# Side-chain changes in a minibinder against an Actinomycetes GH15-like domain-containing protein

One arginine on a strand of the target, a GH15-like domain-containing protein from Actinomycetes, offers a binder its charge, its backbone and a surface to pack against. Around it lie more arginines, a patch of valine and leucine, and a glycine-containing loop. The starting design, a 78-residue helical minibinder, meets this site mainly through its second helix.

Target sequence: MSALPAEDPMDHDSIASQDKTHLQIRDLLAVATGALLYEQPSLGLFEDHRPQRDRPSGDAWNGLETMCHVSALLVAQNALDLSAADADQLLGAVDTALEQQRMTRTEDHTDSGVRTATWRDRTGVRLDVVIGVRVAVRAISMPFLPGSMQPLATTSPSSPISPLTPPPRPLH

Starting binder sequence: SIKGRAEEFIKKLEEASKESKAARLLKEDKLEIFILFFTLIKDEEDKKIIVDALREMLSKFNFSEYFRNFMLEYIKNN

Predicted structure:
Amino acid sequence: MSALPAEDPMDHDSIASQDKTHLQIRDLLAVATGALLYEQPSLGLFEDHRPQRDRPSGDAWNGLETMCHVSALLVAQNALDLSAADADQLLGAVDTALEQQRMTRTEDHTDSGVRTATWRDRTGVRLDVVIGVRVAVRAISMPFLPGSMQPLATTSPSSPISPLTPPPRPLH
Amino acid sequence: SIKGRAEEFIKKLEEASKESKAARLLKEDKLEIFILFFTLIKDEEDKKIIVDALREMLSKFNFSEYFRNFMLEYIKNN
């Protein structure tokens, strides 16, 4: 565990930025769907069933409203007749892939023939996998501050441009 | 049963609403996934049960604008 700067949350850096949060969730979905497809290629491609969105988190940071990013609902193309053992293998593949994301499976239950599992990290990021006739995935972020952006990577002015050969001249 | 599950969600929404706005929104997230399960994986008879439950929920609770619109869209399309 690395030490964080010892800052009052009011000061600046205990809240996630919008751009970083959106990227985190996109990457998390790619990791989860990749693991599922590797384990069961017969699922086919995951397609957007519902678009991503931001919603209020229900909390504030320094008096400012915060949001959670709700990913697209991704649904595998193909309906499959998966056994309980097949479902266990799929969820196990997700467990393994999400260990590097520091996420653990916190819920796993079956309701009317549909199995739902949820992974969470310590910040409250969540990923759901639903297994029934089709497989679906969705992730939801921790609270972030809307409209905030990380600094652009990263042509900082402190990286001077070396003297350059002029570009090739146009034909003349 | 599907009806029993819908009644259980109503009860959990009531409890979460008493806790906080954040807790309520988390339950709306969970309910959204539950509703979508039955679109993806259940037959038309189960969809009718879900639609009836959604109409009851809409009459009892003041959901977020997004989730209210999601439920109304689901009812319209099913």

All structures and binding effects described here are computed predictions, not experimental measurements.

## 1. Leucine in place of Ala22

Ala22, on helix 2 of the binder, rests against Gly58 in a target loop. Leucine in its place is predicted to be strongly deleterious. The variant has no reliable bound pose. Glycine lacks a side chain, so the alanine probably sits close to the target backbone, with little room for anything larger.

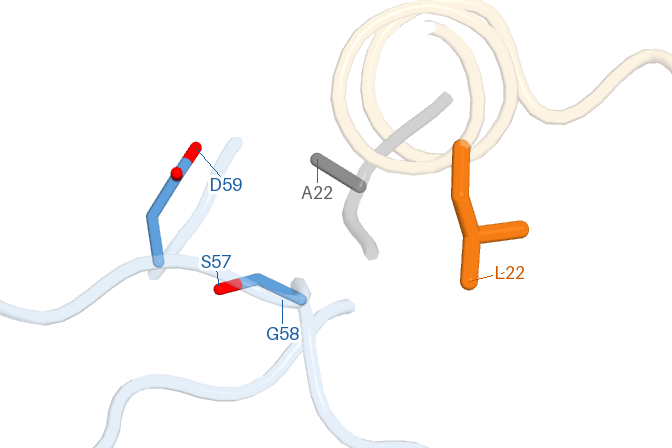
Leucine (orange) in place of Ala22 (gray) near target Ser57, Gly58 and Asp59 (blue), with the variant overlaid on the earlier pose. In every panel, a dashed line is a polar contact in that particular model; a bond that most other predictions lack is treated as absent in the text.

## 2. Isoleucine in place of Asp29

Binder Asp29, also on helix 2, forms a salt bridge with target Arg55, makes a backbone hydrogen bond with Arg138 and contacts Ile140. With isoleucine here, predicted affinity decreases sharply. No convincing complex emerges, plausibly because a hydrocarbon side chain cannot supply the carboxylate's polar interactions.

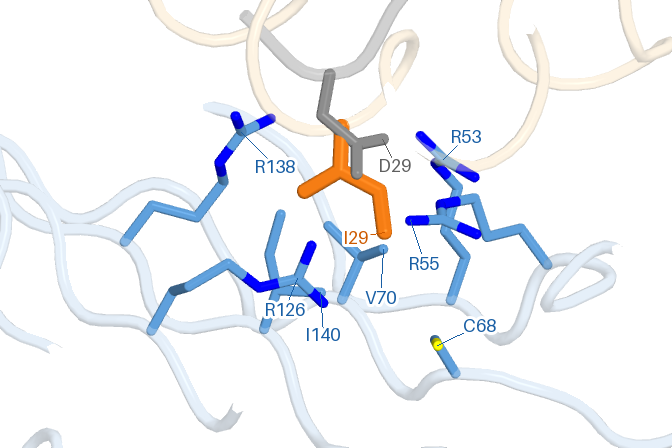
Isoleucine in place of Asp29, overlaid on the earlier pose, near target Arg55, Arg138 and Ile140.

## 3. Glutamate in place of both Asp29 and Lys30

This variant lengthens the acid that pairs with target Arg55 and reverses the charge of binder Lys30, which pairs with target Glu107. The combination is predicted to be highly deleterious, and the binder's placement becomes uncertain. The longer acid may fit poorly, or Glu30 may repel target Glu107, but the effects cannot be separated.

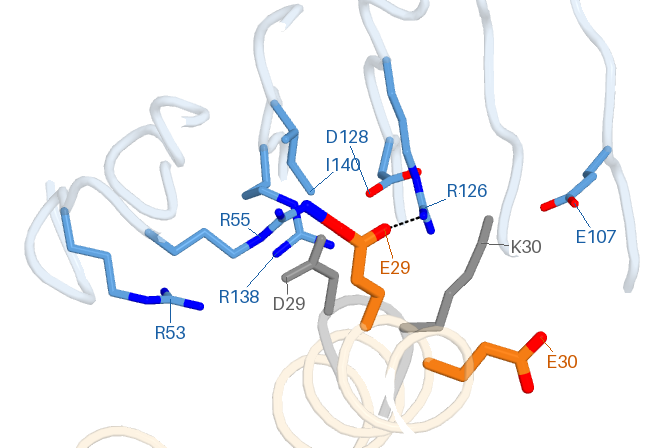
Glutamate in place of Asp29 and Lys30, with target Arg55, Glu107 and Arg138.

## 4. Tryptophan in place of Asp29

A large aromatic ring replaces the binder aspartate beside target Arg55, Arg138 and Ile140. Predicted affinity decreases steeply relative to the starting design. There is no dependable pose to inspect, although lost charge and added bulk are both likely costs.

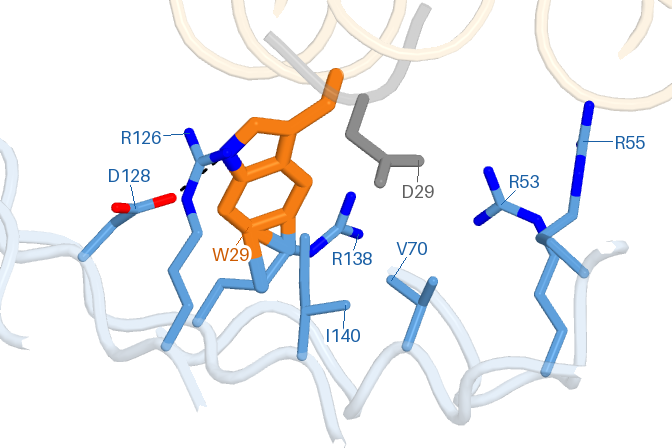
Tryptophan in place of Asp29, among target Arg55, Arg126, Arg138 and Ile140.

## 5. Histidine in place of Ala22, tyrosine in place of Glu32

Binder Ala22 touches target Gly58, while Glu32, further along helix 2, forms salt bridges with target Arg50, Arg53 and Arg138. Mutating both produces a large decrease in predicted affinity. The variant cannot be placed with confidence. Crowding at the loop, loss of an acid among the arginines, or both could be responsible.

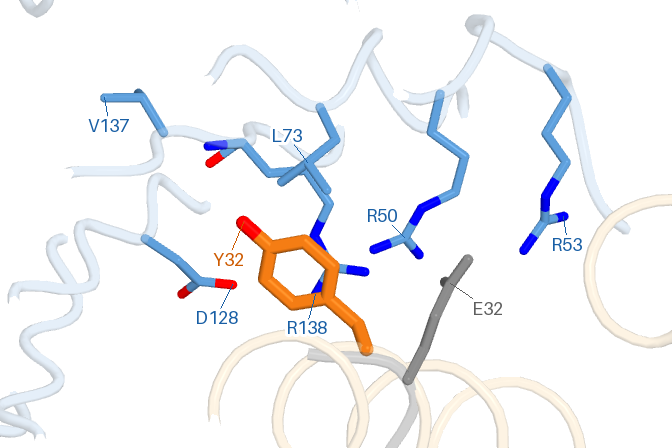
Tyrosine in place of Glu32, with target Arg50, Arg53 and Arg138.

## 6. Valine in place of Asp29, threonine in place of Glu73

Binder Asp29 pairs with target Arg55, whereas Glu73, on helix 4, has no consistent partner. Together the mutations are predicted to be strongly deleterious. No well-defined pose results. The earlier variants cast suspicion on the loss of Asp29, though a contribution from Thr73 is not excluded.

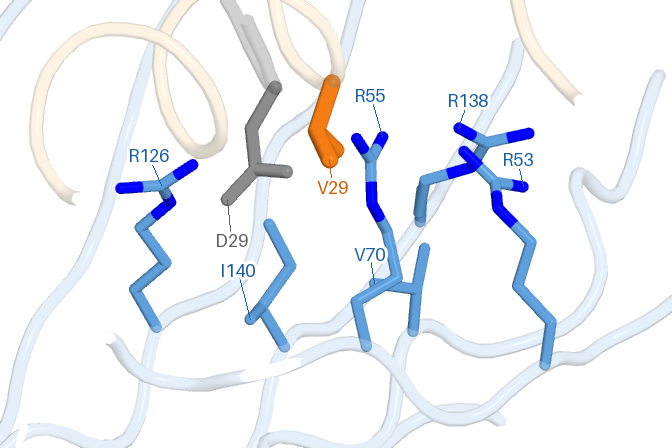
Valine in place of Asp29, beside target Arg55, Arg138 and Ile140.

## 7. Asparagine in place of Ala22

A polar amide replaces the binder's methyl group facing target Gly58. Predicted affinity decreases greatly, and the starting design remains the running best. Asn22 still contacts Gly58 and adds a hydrogen bond to its backbone, so the contacts alone do not explain the loss. A preference for a very small residue would fit this result and those involving leucine and histidine.

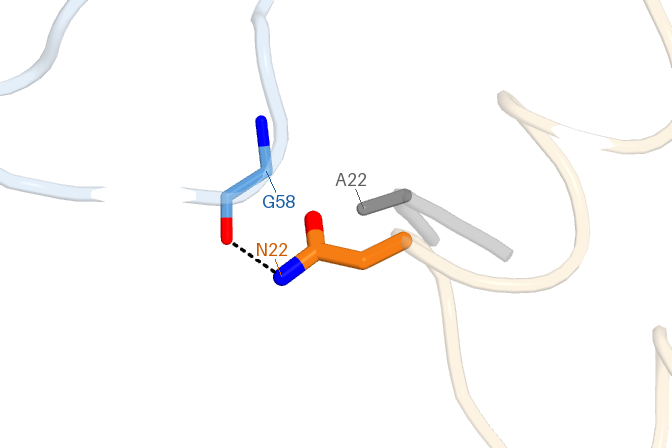
Asparagine in place of Ala22 at target Gly58, with the old binder overlaid on the new pose.

## 8. Threonine in place of Ile2

Ile2, on helix 1 of the binder, only grazes target Ser112. Threonine is predicted to be neutral and is not carried forward. Thr2 makes no persistent contact, and binder Tyr66 loses its hydrogen bond to target Arg53. Neither of the original interactions appears to contribute much.

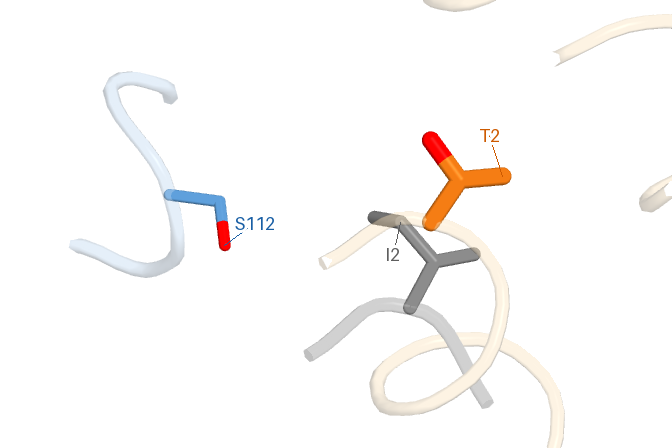
Threonine in place of Ile2, near target Ser112.

## 9. Histidine in place of Lys30

Here binder Lys30, the salt-bridge partner of target Glu107, is mutated alone. Predicted affinity is essentially unchanged, and the running best keeps its lysine. His30 hydrogen-bonds to target Arg126 and Asp128, while binder Asp29 gains a salt bridge with target Arg53 and binder Phe37 reaches target Arg134. These gains may roughly offset the lost ion pair.

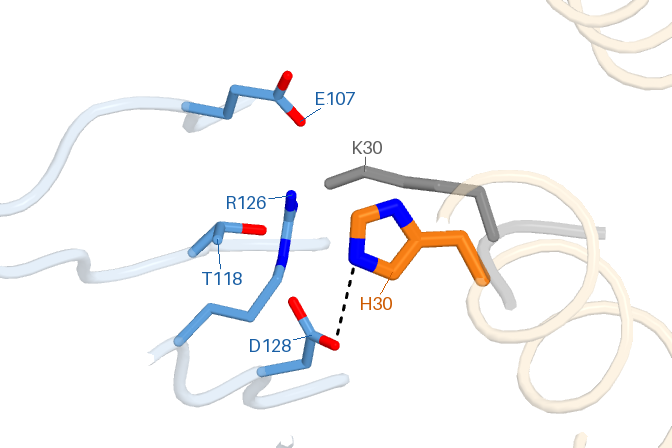
Histidine in place of Lys30, with target Glu107, Thr118, Arg126 and Asp128.

## 10. Tyrosine in place of Leu36

Binder Leu36, on helix 2, lies against target Arg50 and Leu73. Tyrosine is predicted to be beneficial, and this variant becomes the running best.

Tyr36 keeps both contacts and adds packing and a hydrogen bond with target His49. Elsewhere, target Arg53 gains a salt bridge with binder Asp29 while losing its polar links to Glu32 and Tyr66. Binder Leu26 and Phe37 pick up target Ile140 and Arg134, respectively. The likely advantage is that the ring covers more of the strand surface, with a hydroxyl suited to its polar edge.

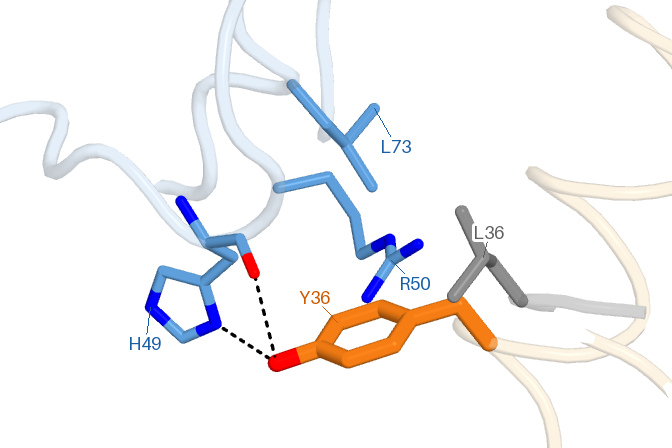
Tyrosine in place of Leu36, with target His49, Arg50 and Leu73.

## 11. Tyrosine in place of Glu32

In the new running best, binder Glu32 pairs with target Arg50 and Arg138. Tyrosine at this position is predicted to be severely deleterious. No credible pose is obtained. Unlike variant 5, this one isolates the mutation, and it suggests that a neutral ring cannot stand in for a negative charge between these arginines.

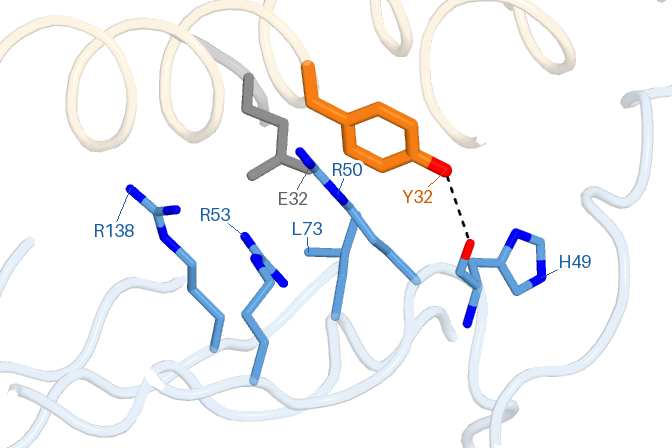
Tyrosine in place of Glu32, near target His49, Arg50, Arg53 and Arg138.

## 12. Histidine in place of Ala22, glutamine in place of Asp29

Binder Ala22 still meets target Gly58, and Asp29 now bridges target Arg53 and Arg55 while retaining its contacts with Arg138 and Ile140. A large decrease in predicted affinity follows the double mutation. The binding mode is unresolved. Histidine adds bulk and glutamine removes charge at positions that already appear sensitive, so either might suffice.

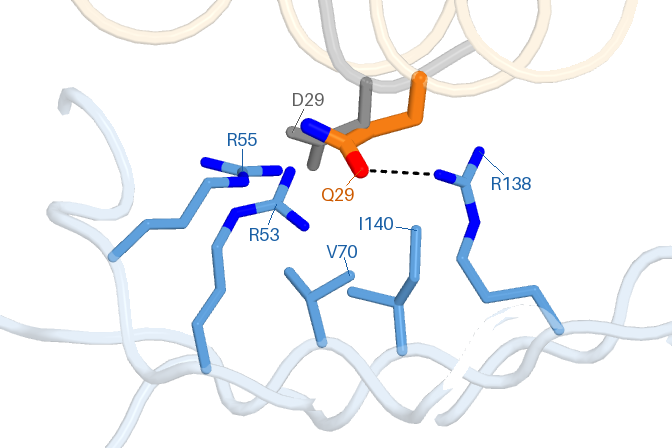
Glutamine in place of Asp29, with target Arg53, Arg55, Arg138 and Ile140.

## 13. Tyrosine in place of Phe70

Phe70, on helix 4 of the binder, leans on target Arg50. Adding a hydroxyl increases predicted affinity, and Tyr70 joins Tyr36 in the running best.

The ring keeps the same partner, and the differences lie elsewhere. Binder Glu32, Tyr36 and Leu40 gain packing with target Arg50, Val75 and Val133, respectively. Tyr36 gives up its Arg50 contact and His49 hydrogen bond, and binder Arg5 loses its salt bridge with target Asp111. A small shift toward the valine patch may help, but the contacts offer no clear cause.

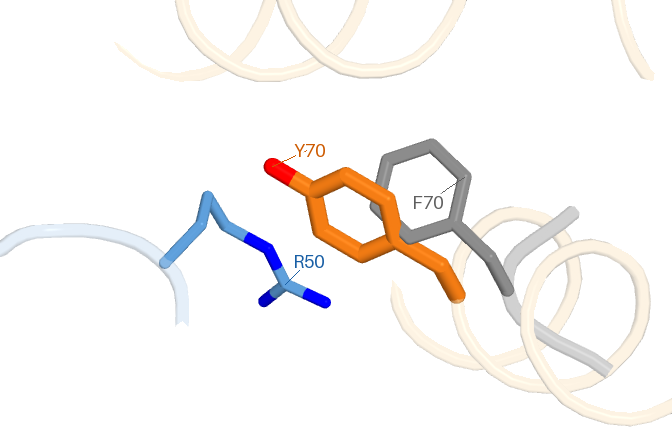
Tyrosine in place of Phe70, beside target Arg50.

## 14. Phenylalanine in place of Arg5, serine in place of Phe37

Binder Arg5, on helix 1, contacts target Asp111 and Ser112. Phe37, on helix 2, covers target Val130, Gly132, Arg134 and Ala136. The pair of mutations is predicted to be beneficial, and both enter the running best.

Phe5 settles against target His109, while Ser37 only brushes target Val114, Thr116 and Val130. Binder Leu25 gains contact with target Pro56, and Tyr36 with Val130. Binder Asp29 exchanges its salt bridge to Arg53 for one to Arg126 and stops packing against Arg55, and Leu26 leaves target Ile140. The new aromatic contact may help, or the small serine may let helix 2 reseat; neither mutation can be credited alone.

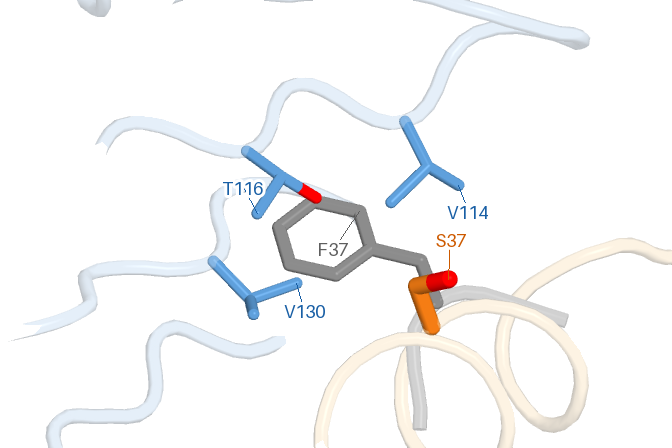
Serine in place of Phe37 near target Val114, Thr116 and Val130, with the old binder overlaid on the new pose.

## 15. Tryptophan in place of Leu25

Binder Leu25, on helix 2, now sits against target Pro56. With tryptophan, predicted affinity decreases sharply, so leucine stays. Trp25 touches both Pro56 and Arg55, but binder Lys21 loses target Gly58, and Lys30 loses a hydrogen bond to target Thr118. Binder Phe5 moves from target His109 to Asp111, and Ile33 gains target Val130. The bulky indole may wedge the helix out of its preferred position.

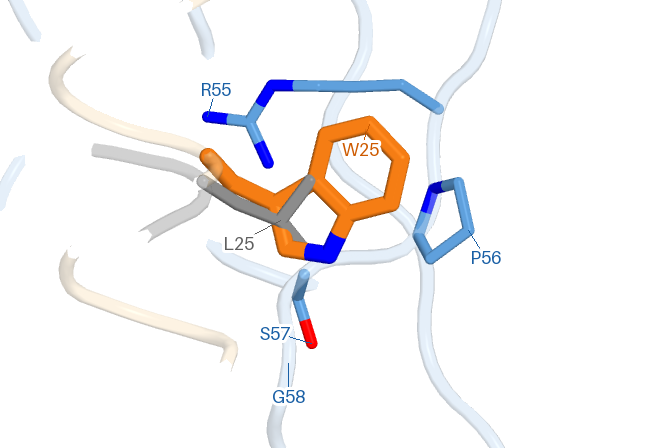
Tryptophan in place of Leu25, along target Arg55, Pro56, Ser57 and Gly58.

## 16. Glutamate in place of Leu26, glutamine in place of Ser37

Both helix 2 residues make only light contact: Leu26 with target Arg55 and Arg126, and Ser37 with target Val114, Thr116 and Val130. The combination is predicted to be deleterious and is not retained.

Glu26 forms salt bridges with target Arg120 and Arg126, and Gln37 packs against Val114 and Val130. Binder Ser1 gains a backbone hydrogen bond with target Ser112, and Ile33 reaches Val130. However, binder Tyr36 loses target Val130 and Ala136, and Phe5 again trades His109 for Asp111. The disturbed aromatic packing may outweigh the new ion pairs, though which mutation causes it is unknown.

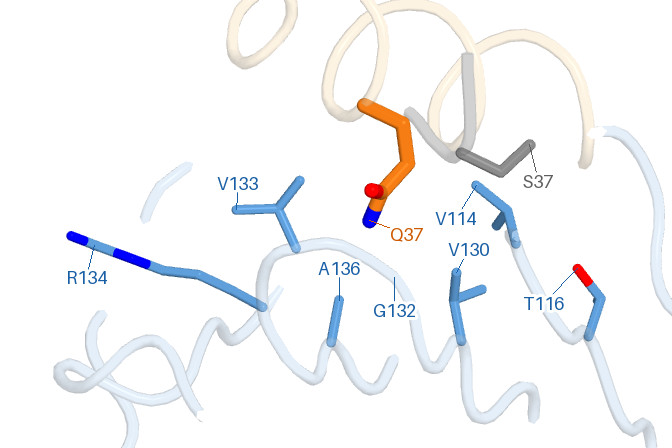
Glutamine in place of Ser37, with target Val114, Thr116, Val130 and Ala136.

## What the predictions favor

Variant 14 is the best design overall, with predicted affinity far above that of the start. It carries phenylalanine in place of Arg5, tyrosine in place of Leu36, serine in place of Phe37 and tyrosine in place of Phe70, and its interface is modelled with confidence.

Final binder sequence: SIKGFAEEFIKKLEEASKESKAARLLKEDKLEIFIYSFTLIKDEEDKKIIVDALREMLSKFNFSEYFRNYMLEYIKNN

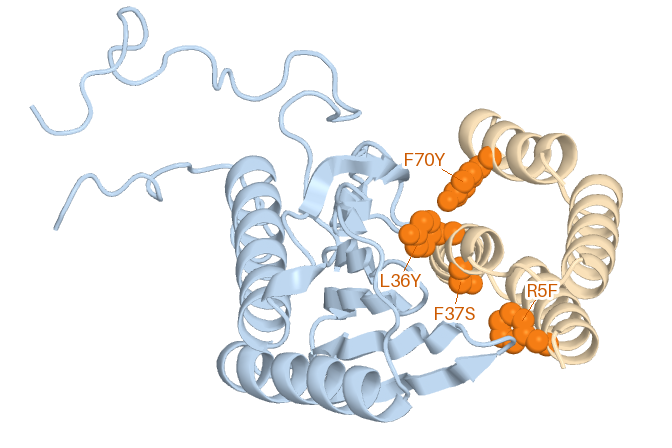
The final complex, with the target in pale blue, the binder in pale orange and side chains that differ from the start as orange spheres.

The predictions favor a helix that presents acids to the target's arginines. Binder Asp29 engages target Arg55 and Arg126 and makes a backbone hydrogen bond with Arg138, while Glu32 pairs with Arg53 and Arg138. Beside these acids, tyrosine is preferred at binder position 36, spanning target His49, Leu73, Val75, Val130 and Ala136, and at position 70, against Arg50. Binder Phe5 and Ser37 are supported only as a pair. Position 30 accepts lysine or histidine, and position 2 isoleucine or threonine.

The changes to avoid are removing the charge at binder position 29 or 32, enlarging Ala22 against target Gly58, and placing a bulky ring at position 25 beside target Pro56. An added hydrogen bond or salt bridge does not by itself ensure higher predicted affinity, so each should be weighed against the fit of the whole helix.